Mutations in a nanobody designed against a halobacterial ArsR family regulator

The starting design was a 123-residue nanobody (VHH), modelled with its CDR3 loop lying against an ArsR family transcriptional regulator from Halobacteria. All structures were computed, and the effect of each mutation was inferred from the predicted interface rather than measured. Residues are numbered sequentially along each chain, not by an antibody scheme.

Target sequence, possibly a single domain: MSTSETVTSDTSPESGWEPVRELPPSAKLVAKVLEYNGSLTQSQLAEETLLPPRTVRYALSRLEEVGVVESRFSFADARKRIYSLTIE

Starting nanobody: QVQLQESGGGLVQAGGSLRLSCAASGRTSDLESIGWFRQAPGKEREFVTAISWDGDRTNYADSVKGRFTISRDNAKNTAYLQMNSLKPEDTAVYYCAGSTEYTWRREEQYDYWGQGTQVTVSS

In silico complex, binder last:
Amino acid sequence: MSTSETVTSDTSPESGWEPVRELPPSAKLVAKVLEYNGSLTQSQLAEETLLPPRTVRYALSRLEEVGVVESRFSFADARKRIYSLTIE
Amino acid sequence: QVQLQESGGGLVQAGGSLRLSCAASGRTSDLESIGWFRQAPGKEREFVTAISWDGDRTNYADSVKGRFTISRDNAKNTAYLQMNSLKPEDTAVYYCAGSTEYTWRREEQYDYWGQGTQVTVSS
């Protein structure tokens, strides 16, 4: 399942990742951290990405706009919002 | 509220295979992820693999990719860990863990833990 052609169309998953390609580096980083960890809160994302909290919020907003990330309230603590990828 | 019970551990020669099971009971509808962690003597417990409770997504530690496969049987509320090509460094107590959140590697996000099953890989 190689994606050897990075700038041309490839046989890799048609993915829900394509919208991320045009987003800022901070949004790409947030998305990859969610892929690695699963659901995280904003504070956990700031911890994992080493980005300022407001940068994380902005990145999440951009990812939500393109449908790559969604949020919900945590089952364990309904006051905490957790974010996860909607894509593989 | 959720109880997890591991089974299938034992002694196996290097290169061999084992299959671990993790049976979940209780309020299993609360689960979002189920995973496996392991702890070798004198070492910290480490992530091995996890699967979303619906079975659609998996995550693997780099050290086990290609050798271990996690799966789930919806009808039996059971997750399985197929361990192939076992190495002596895989020797550890393997713990099944469950979370009410969609999570992979962060041990502190897992709320329910089994008692562990010993896997010993002899050279």
């Amino acid at each position: 399942m190689s994606t050897s052609e990075t700038v041309t169309s490839d046989t890799s998953p048609e993915s829900g990742w394509e919208p991320v390609r045009e987003l800022p580096p901070s949004a790409k980083l947030v998305a990859k951290v969610l892929e690695y960890n699963g659901s995280l809160t904003q504070s956990q994302l700031a911890e994992e990405t080493l980005l300022p909290p407001r940068t994380v919020r902005y990145a999440l907003s951009r990812l939500e706009e393109v449908g790559v990330v969604e949020s919900r309230f945590s089952f364990a603590d309904a006051r905490k919002r957790i974010y996860s990828l909607t894509i593989e | 509220q959720v109880q997890l019970q591991e089974s299938g551990g034992g002694l196996v020669q290097a290169g061999g295979s084992l299959r671990l099971s993790c049976a979940a009971s209780g309020r299993t509808s609360d689960l979002e992820s189920i995973g496996w962690f392991r702890q070798a003597p004198g070492k910290e417990r480490e992530f091995v693999t996890a699967i979303s409770w619906d079975g659609d997504r998996t995550n693997y530690a780099d050290s086990v990719k290609g050798r271990f496969t996690i799966s789930r049987d919806n009808a039996k509320n059971t997750a399985y860990l197929q361990m192939n090509s076992l190495k002596p460094e895989d020797t550890a107590v393997y713990y099944c863990a469950g979370s009410t959140e969609y999570t992979w590697r962060r041990e502190e996000q897992y709320d329910y833990w089994g008692q562990g099953t010993q896997v010993t890989v002899s050279s």

In CDR3, Y102, W104 and R105 hydrogen-bonded to the target backbone along Y36 to S39, and R106 formed a salt bridge with the target's helical E48. T100 rested on the target's loop residue F75, and E101 hydrogen-bonded to the adjacent S74. From CDR1, D30 also touched F75 and E32 paired with target R72, while R57 of CDR2 reached the target's C-terminal end. This sequence was the first working design, and every mutation below was made in the nanobody.

The T100Y variant's predicted binding paralleled that of the working design. Tyrosine lay against target F75 as threonine had, and the aromatic ring brought no evident benefit. The mutation was not kept.

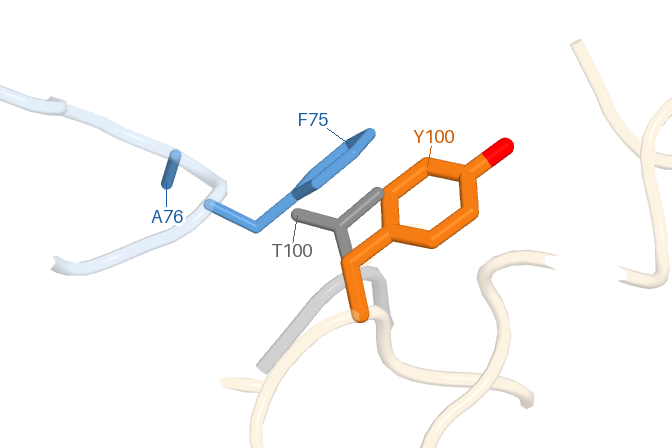
T100Y beside target F75 and A76, with the old side chain gray, the new one orange and target residues blue. The close-ups each come from a single predicted structure, whose polar contacts are dashed; the discussion ignores those that don't recur across predictions.

Versus the working design, the E32K/W104R variant was predicted to be the weaker binder. It could not be placed reliably on the target. Lysine may have been repelled by target R72, and arginine replaced a ring that had covered target N37 and G38, but the two effects could not be separated.

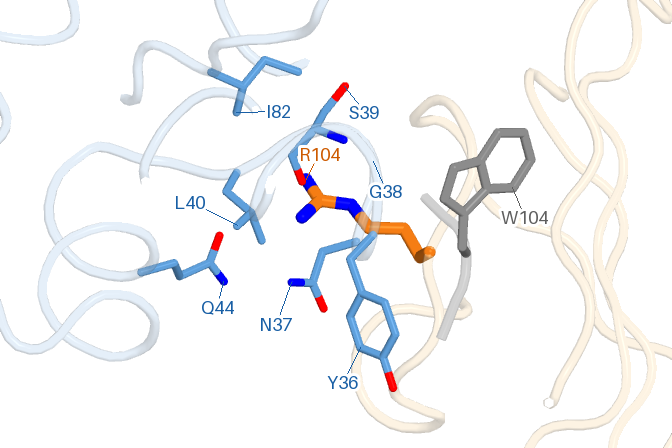
W104R, laid onto the earlier design's pose, with target Y36 to L40, Q44 and I82.

R57L with R105Y gave a likely poorer binder in the model, with no well-defined position on the target. R57 had hydrogen-bonded to the backbone of target T86 and I87, and R105 to that of Y36. Arginine's long, hydrogen-donating side chain suits exposed backbone, so either loss could have mattered.

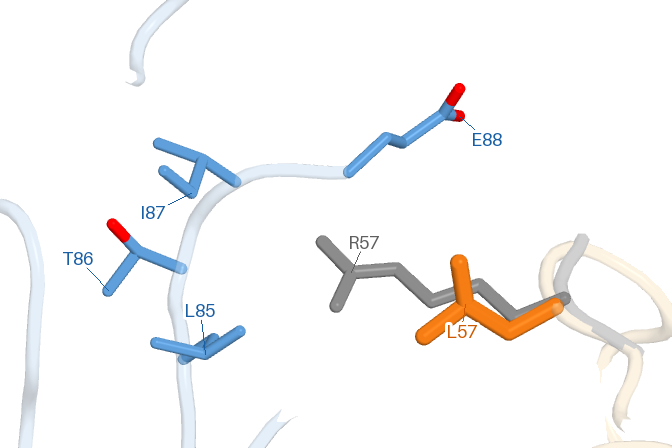
R57L, laid onto the earlier design's pose, with target L85 to E88.

The E101G variant underperformed the working design in predicted binding, and its placement was uncertain. Glycine removed the carboxylate that had hydrogen-bonded to target S74 and may also have loosened CDR3.

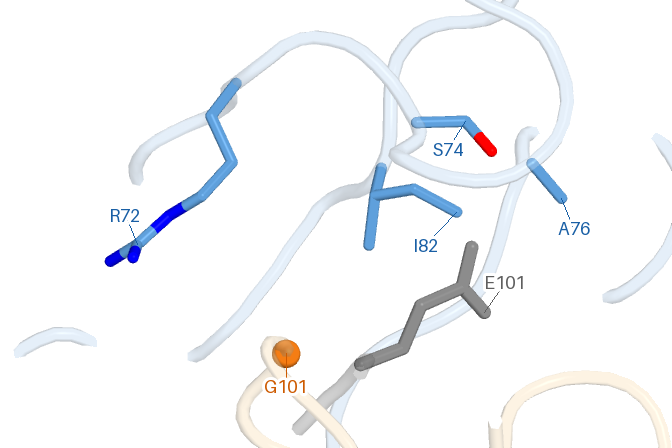
E101G with target R72, S74, A76 and I82.

Versus the working design, E32N/D56Y was expected to bind about equally well. Neither new residue kept a steady hold on the target, although D56 had only grazed target E88. The salt bridge from E32 to target R72 was lost, but nanobody E101 took up that pairing, perhaps compensating. Neither mutation was retained.

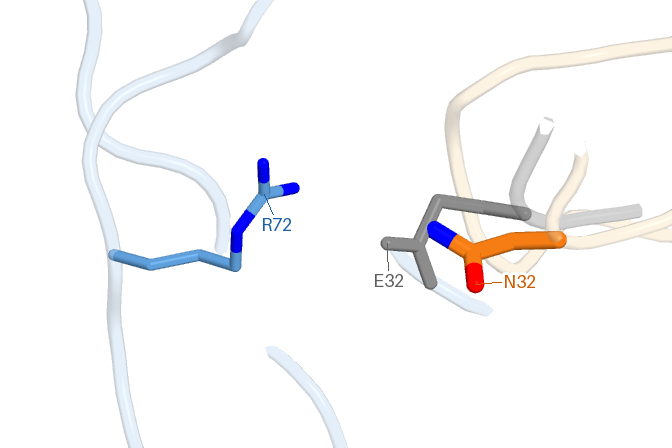
E32N with target R72.

T100Y with E101D was computed to be a likely better binder and became the working design. The shorter aspartate kept the hydrogen bond to target S74, added one to the F75 backbone and nestled against S74 and I82. Y100 stayed on F75, while nanobody R57 lost its bond to target I87. Since T100Y alone had been neutral, the gain probably came from aspartate's closer fit, possibly helped by the tyrosine.

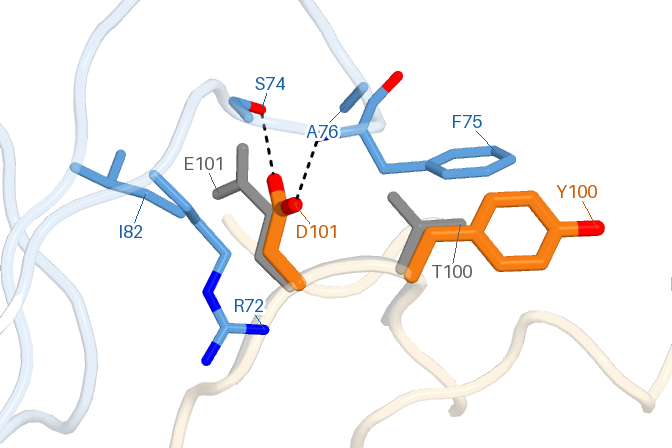
E101D and T100Y with target R72, S74, F75, A76 and I82.

The W104K variant's predicted binding fell far below that of the working design, and no dependable arrangement emerged. Tryptophan had covered target N37 and G38 while its main chain bonded to N37. Lysine has the same main-chain groups, so the broad, flat ring was probably what held this segment in place.

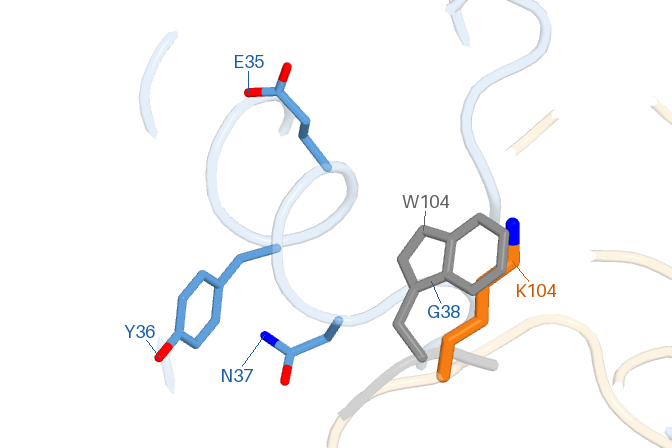
W104K, laid onto the earlier design's pose, with target E35 to G38.

Versus the working design, R57F/D111E was predicted to be much the weaker binder, with an unresolved binding mode. Phenylalanine could not reproduce the hydrogen bonds that R57 now made to the backbone of target L85 and T86. D111, in CDR3, had only brushed target A76, making R57F the likelier cause, though it was not tested alone.

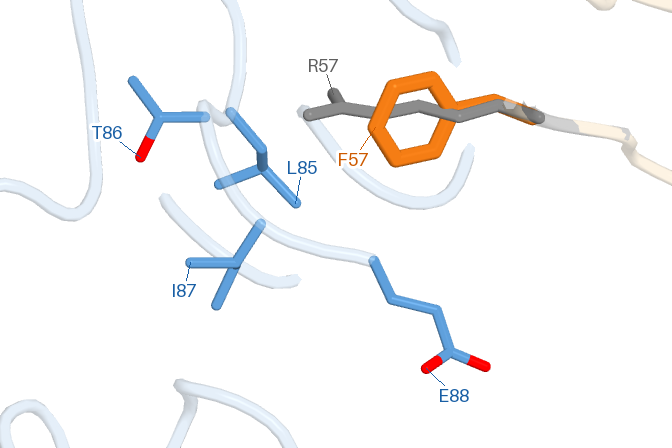
R57F, laid onto the earlier design's pose, with target L85 to E88.

Y102F gave a likely better binder in the model and was carried forward. Phenylalanine kept the packing on target G38 and S84 and the main-chain hydrogen bonds to S39. These unchanged contacts did not explain the gain, although the tyrosine hydroxyl may have been costly to bury.

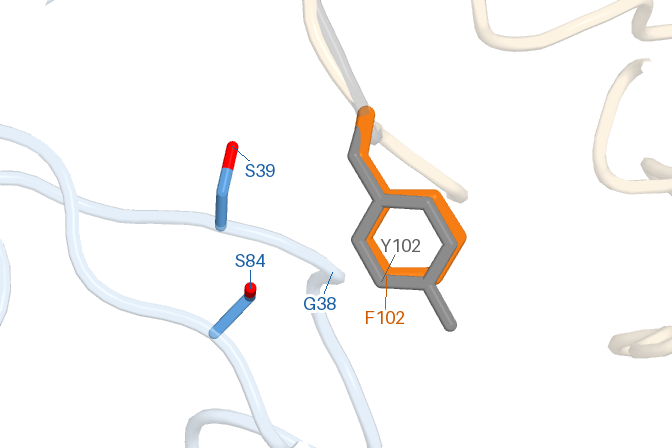
Y102F with target G38, S39 and S84.

The F102Q variant was predicted to underperform the working design by a wide margin and could not be docked with confidence. Glutamine gave up the ring that had lain on target G38 and S84. Glycine leaves its backbone exposed, which plausibly favors a flat partner over a flexible polar one.

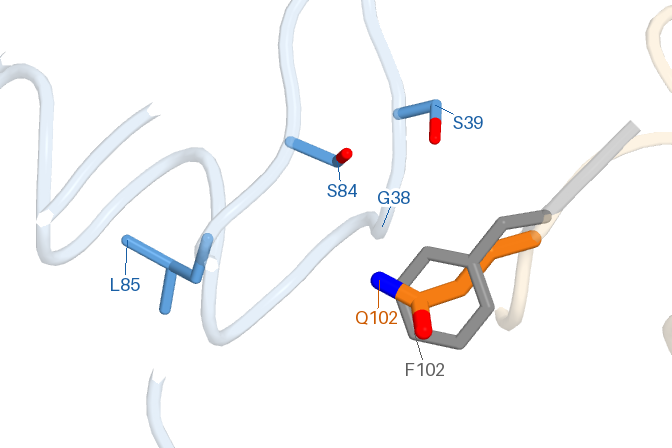
F102Q with target G38, S39, S84 and L85.

Versus the working design, Y100P/F102Y was expected to bind far more weakly, and its orientation was left in doubt. Restoring Y102 alone would merely have returned the previous, well-placed design, which implicated proline. It removed the ring resting on target F75 and may have bent CDR3 away from its contacts.

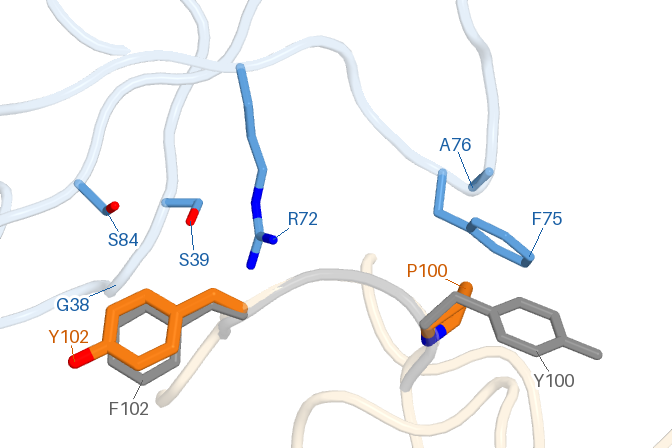
F102Y and Y100P with target G38, S39, R72, F75, A76 and S84.

E32K with F102Y was computed to be a likely poorer binder. K32 lost the salt bridge to target R72, and Y102 kept its bonds to S39 but no longer lay on G38 and S84. New links from nanobody N59 to target Y36 and from R106 to target E47 did not compensate. Undoing Y102F was itself unfavorable, so the lysine's share remained unclear.

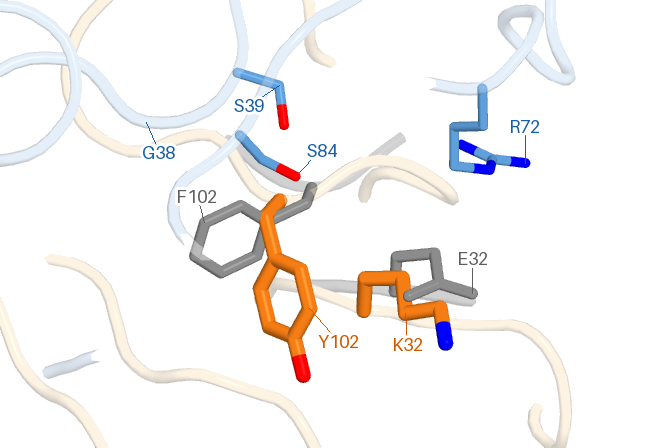
F102Y and E32K with target G38, S39, R72 and S84.

The Q109N variant outperformed the working design in predicted binding and replaced it. Glutamine, in CDR3, had only skimmed target S39 and Q44, whereas the shorter amide hydrogen-bonded to Q44 and the S39 backbone. Nanobody R106 also settled on Q44 and paired with target E47. These gains apparently outweighed lost contacts from R57, N59 and F102, and the approach of nanobody E108 to the like-charged E47.

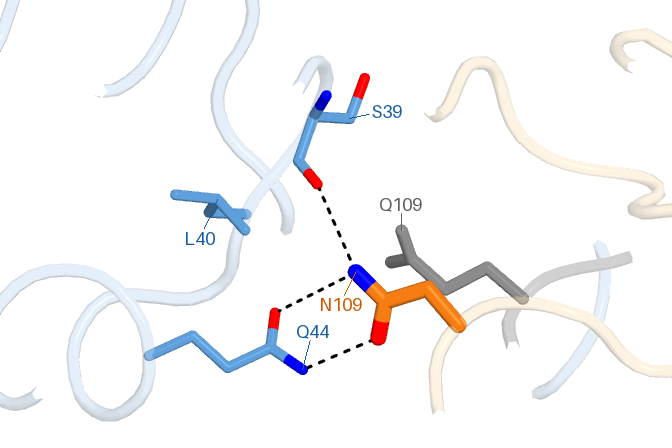
Q109N with target S39, L40 and Q44.

Versus the working design, E108D was predicted to be the stronger binder, and it was adopted. Aspartate made only a glancing contact with target Q44 and no longer sat close to E47. Shortening the side chain probably relieved charge repulsion, even as nanobody R106 lost its packing on target N37.

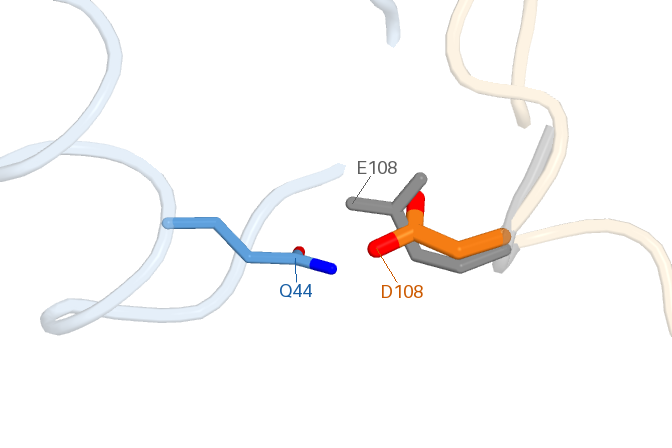
E108D with target Q44.

R27M with D101K gave a likely far poorer binder in the model. K101 still touched target I82 but lost aspartate's hydrogen bonds to S74 and F75. In CDR1, M27 lacked the contact R27 had made with F75, and D30 also slipped off that ring. The grip on this target loop thus weakened from both sides, and neither mutation could be singled out.

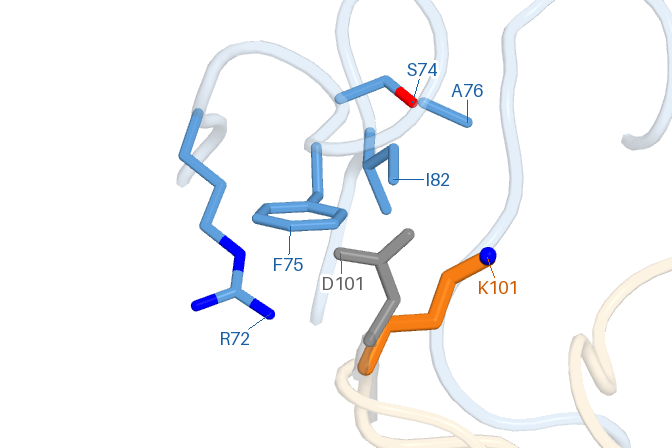
D101K with target R72, S74, F75, A76 and I82.

The D30A/N59Q variant's predicted binding matched that of the working design, which stayed unchanged. Alanine still touched target F75, suggesting that this contact needed no charge. Glutamine, in CDR2, remained at the fringe of target E35 and Y36, like asparagine before it.

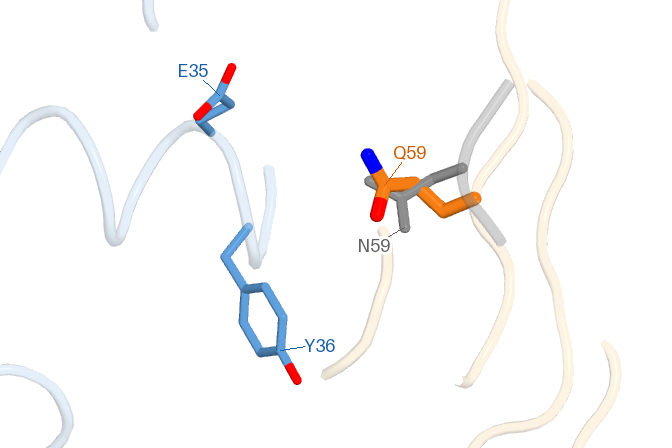
N59Q with target E35 and Y36.

Versus the working design, D108Y was expected to be a much weaker binder. Tyrosine gained a hydrogen bond to target E48, but nanobody R106 lost its packing on Q44 and its salt bridge with E47, bonding to target N37 instead. The bulky ring apparently displaced the arginine from a more valuable position.

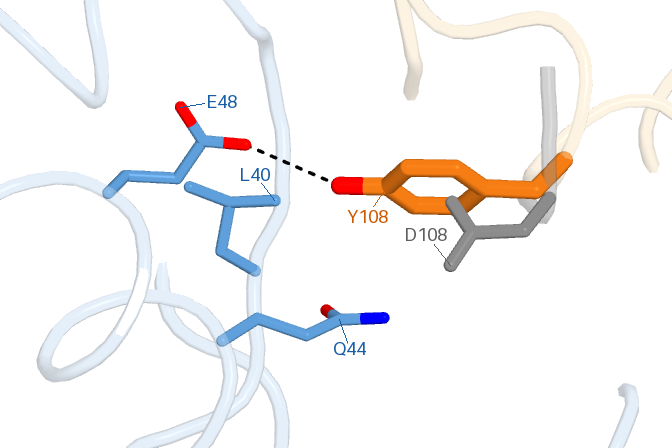
D108Y with target L40, Q44 and E48.

Y100D was computed to be a likely poorer binder and was discarded. Aspartate still touched target F75, but nanobody R27 no longer did. As threonine and tyrosine had both been tolerated, a negative charge beside this hydrophobic ring was a plausible cause.

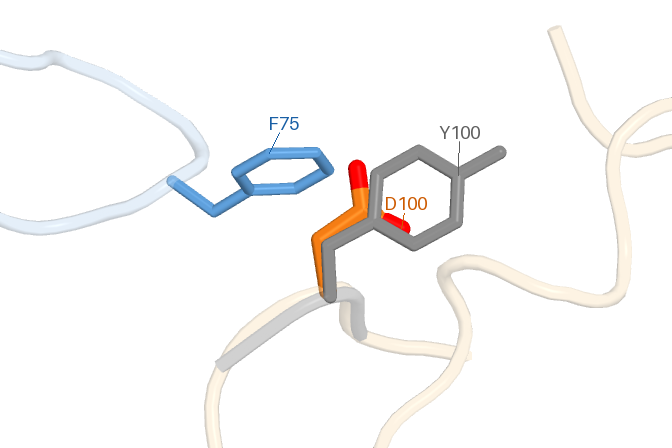
Y100D with target F75.

The best design overall carried T100Y, E101D, Y102F, E108D and Q109N, all in CDR3. It had a confidently modelled interface and was predicted to bind far better than the starting design.

Final nanobody: QVQLQESGGGLVQAGGSLRLSCAASGRTSDLESIGWFRQAPGKEREFVTAISWDGDRTNYADSVKGRFTISRDNAKNTAYLQMNSLKPEDTAVYYCAGSYDFTWRREDNYDYWGQGTQVTVSS

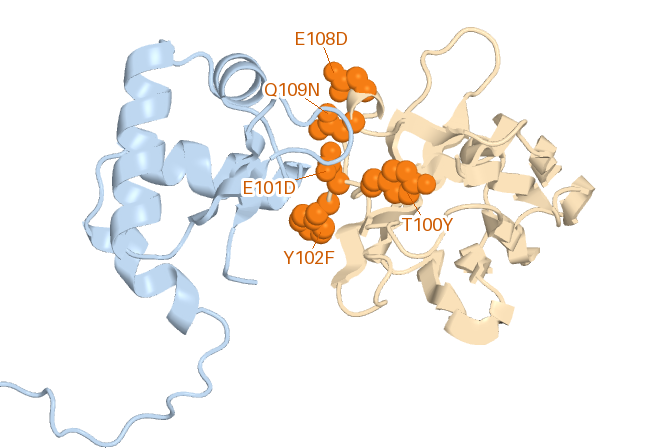
The final complex, with the target pale blue, the nanobody pale orange and side chains that differ from the start as orange spheres.

The predictions favored an interface carried mainly by CDR3. Along target Y36 to S39, they favored main-chain hydrogen bonding supported by flat rings, F102 and W104, with R105 bonding to Y36. At target S74 and F75, they favored a short carboxylate at nanobody position 101 and an uncharged, non-proline residue at 100. The acidic helix bearing target Q44, E47 and E48 was best met by R106, a short amide at 109 and a short side chain at 108. Nanobody positions 30, 56 and 59 appeared tolerant, whereas R57 seemed worth keeping, although it was only changed alongside other residues. The predictions argued against flexible polar replacements for the rings at 102 and 104, loss of the acid at 101, and bulk or a long acidic side chain at 108.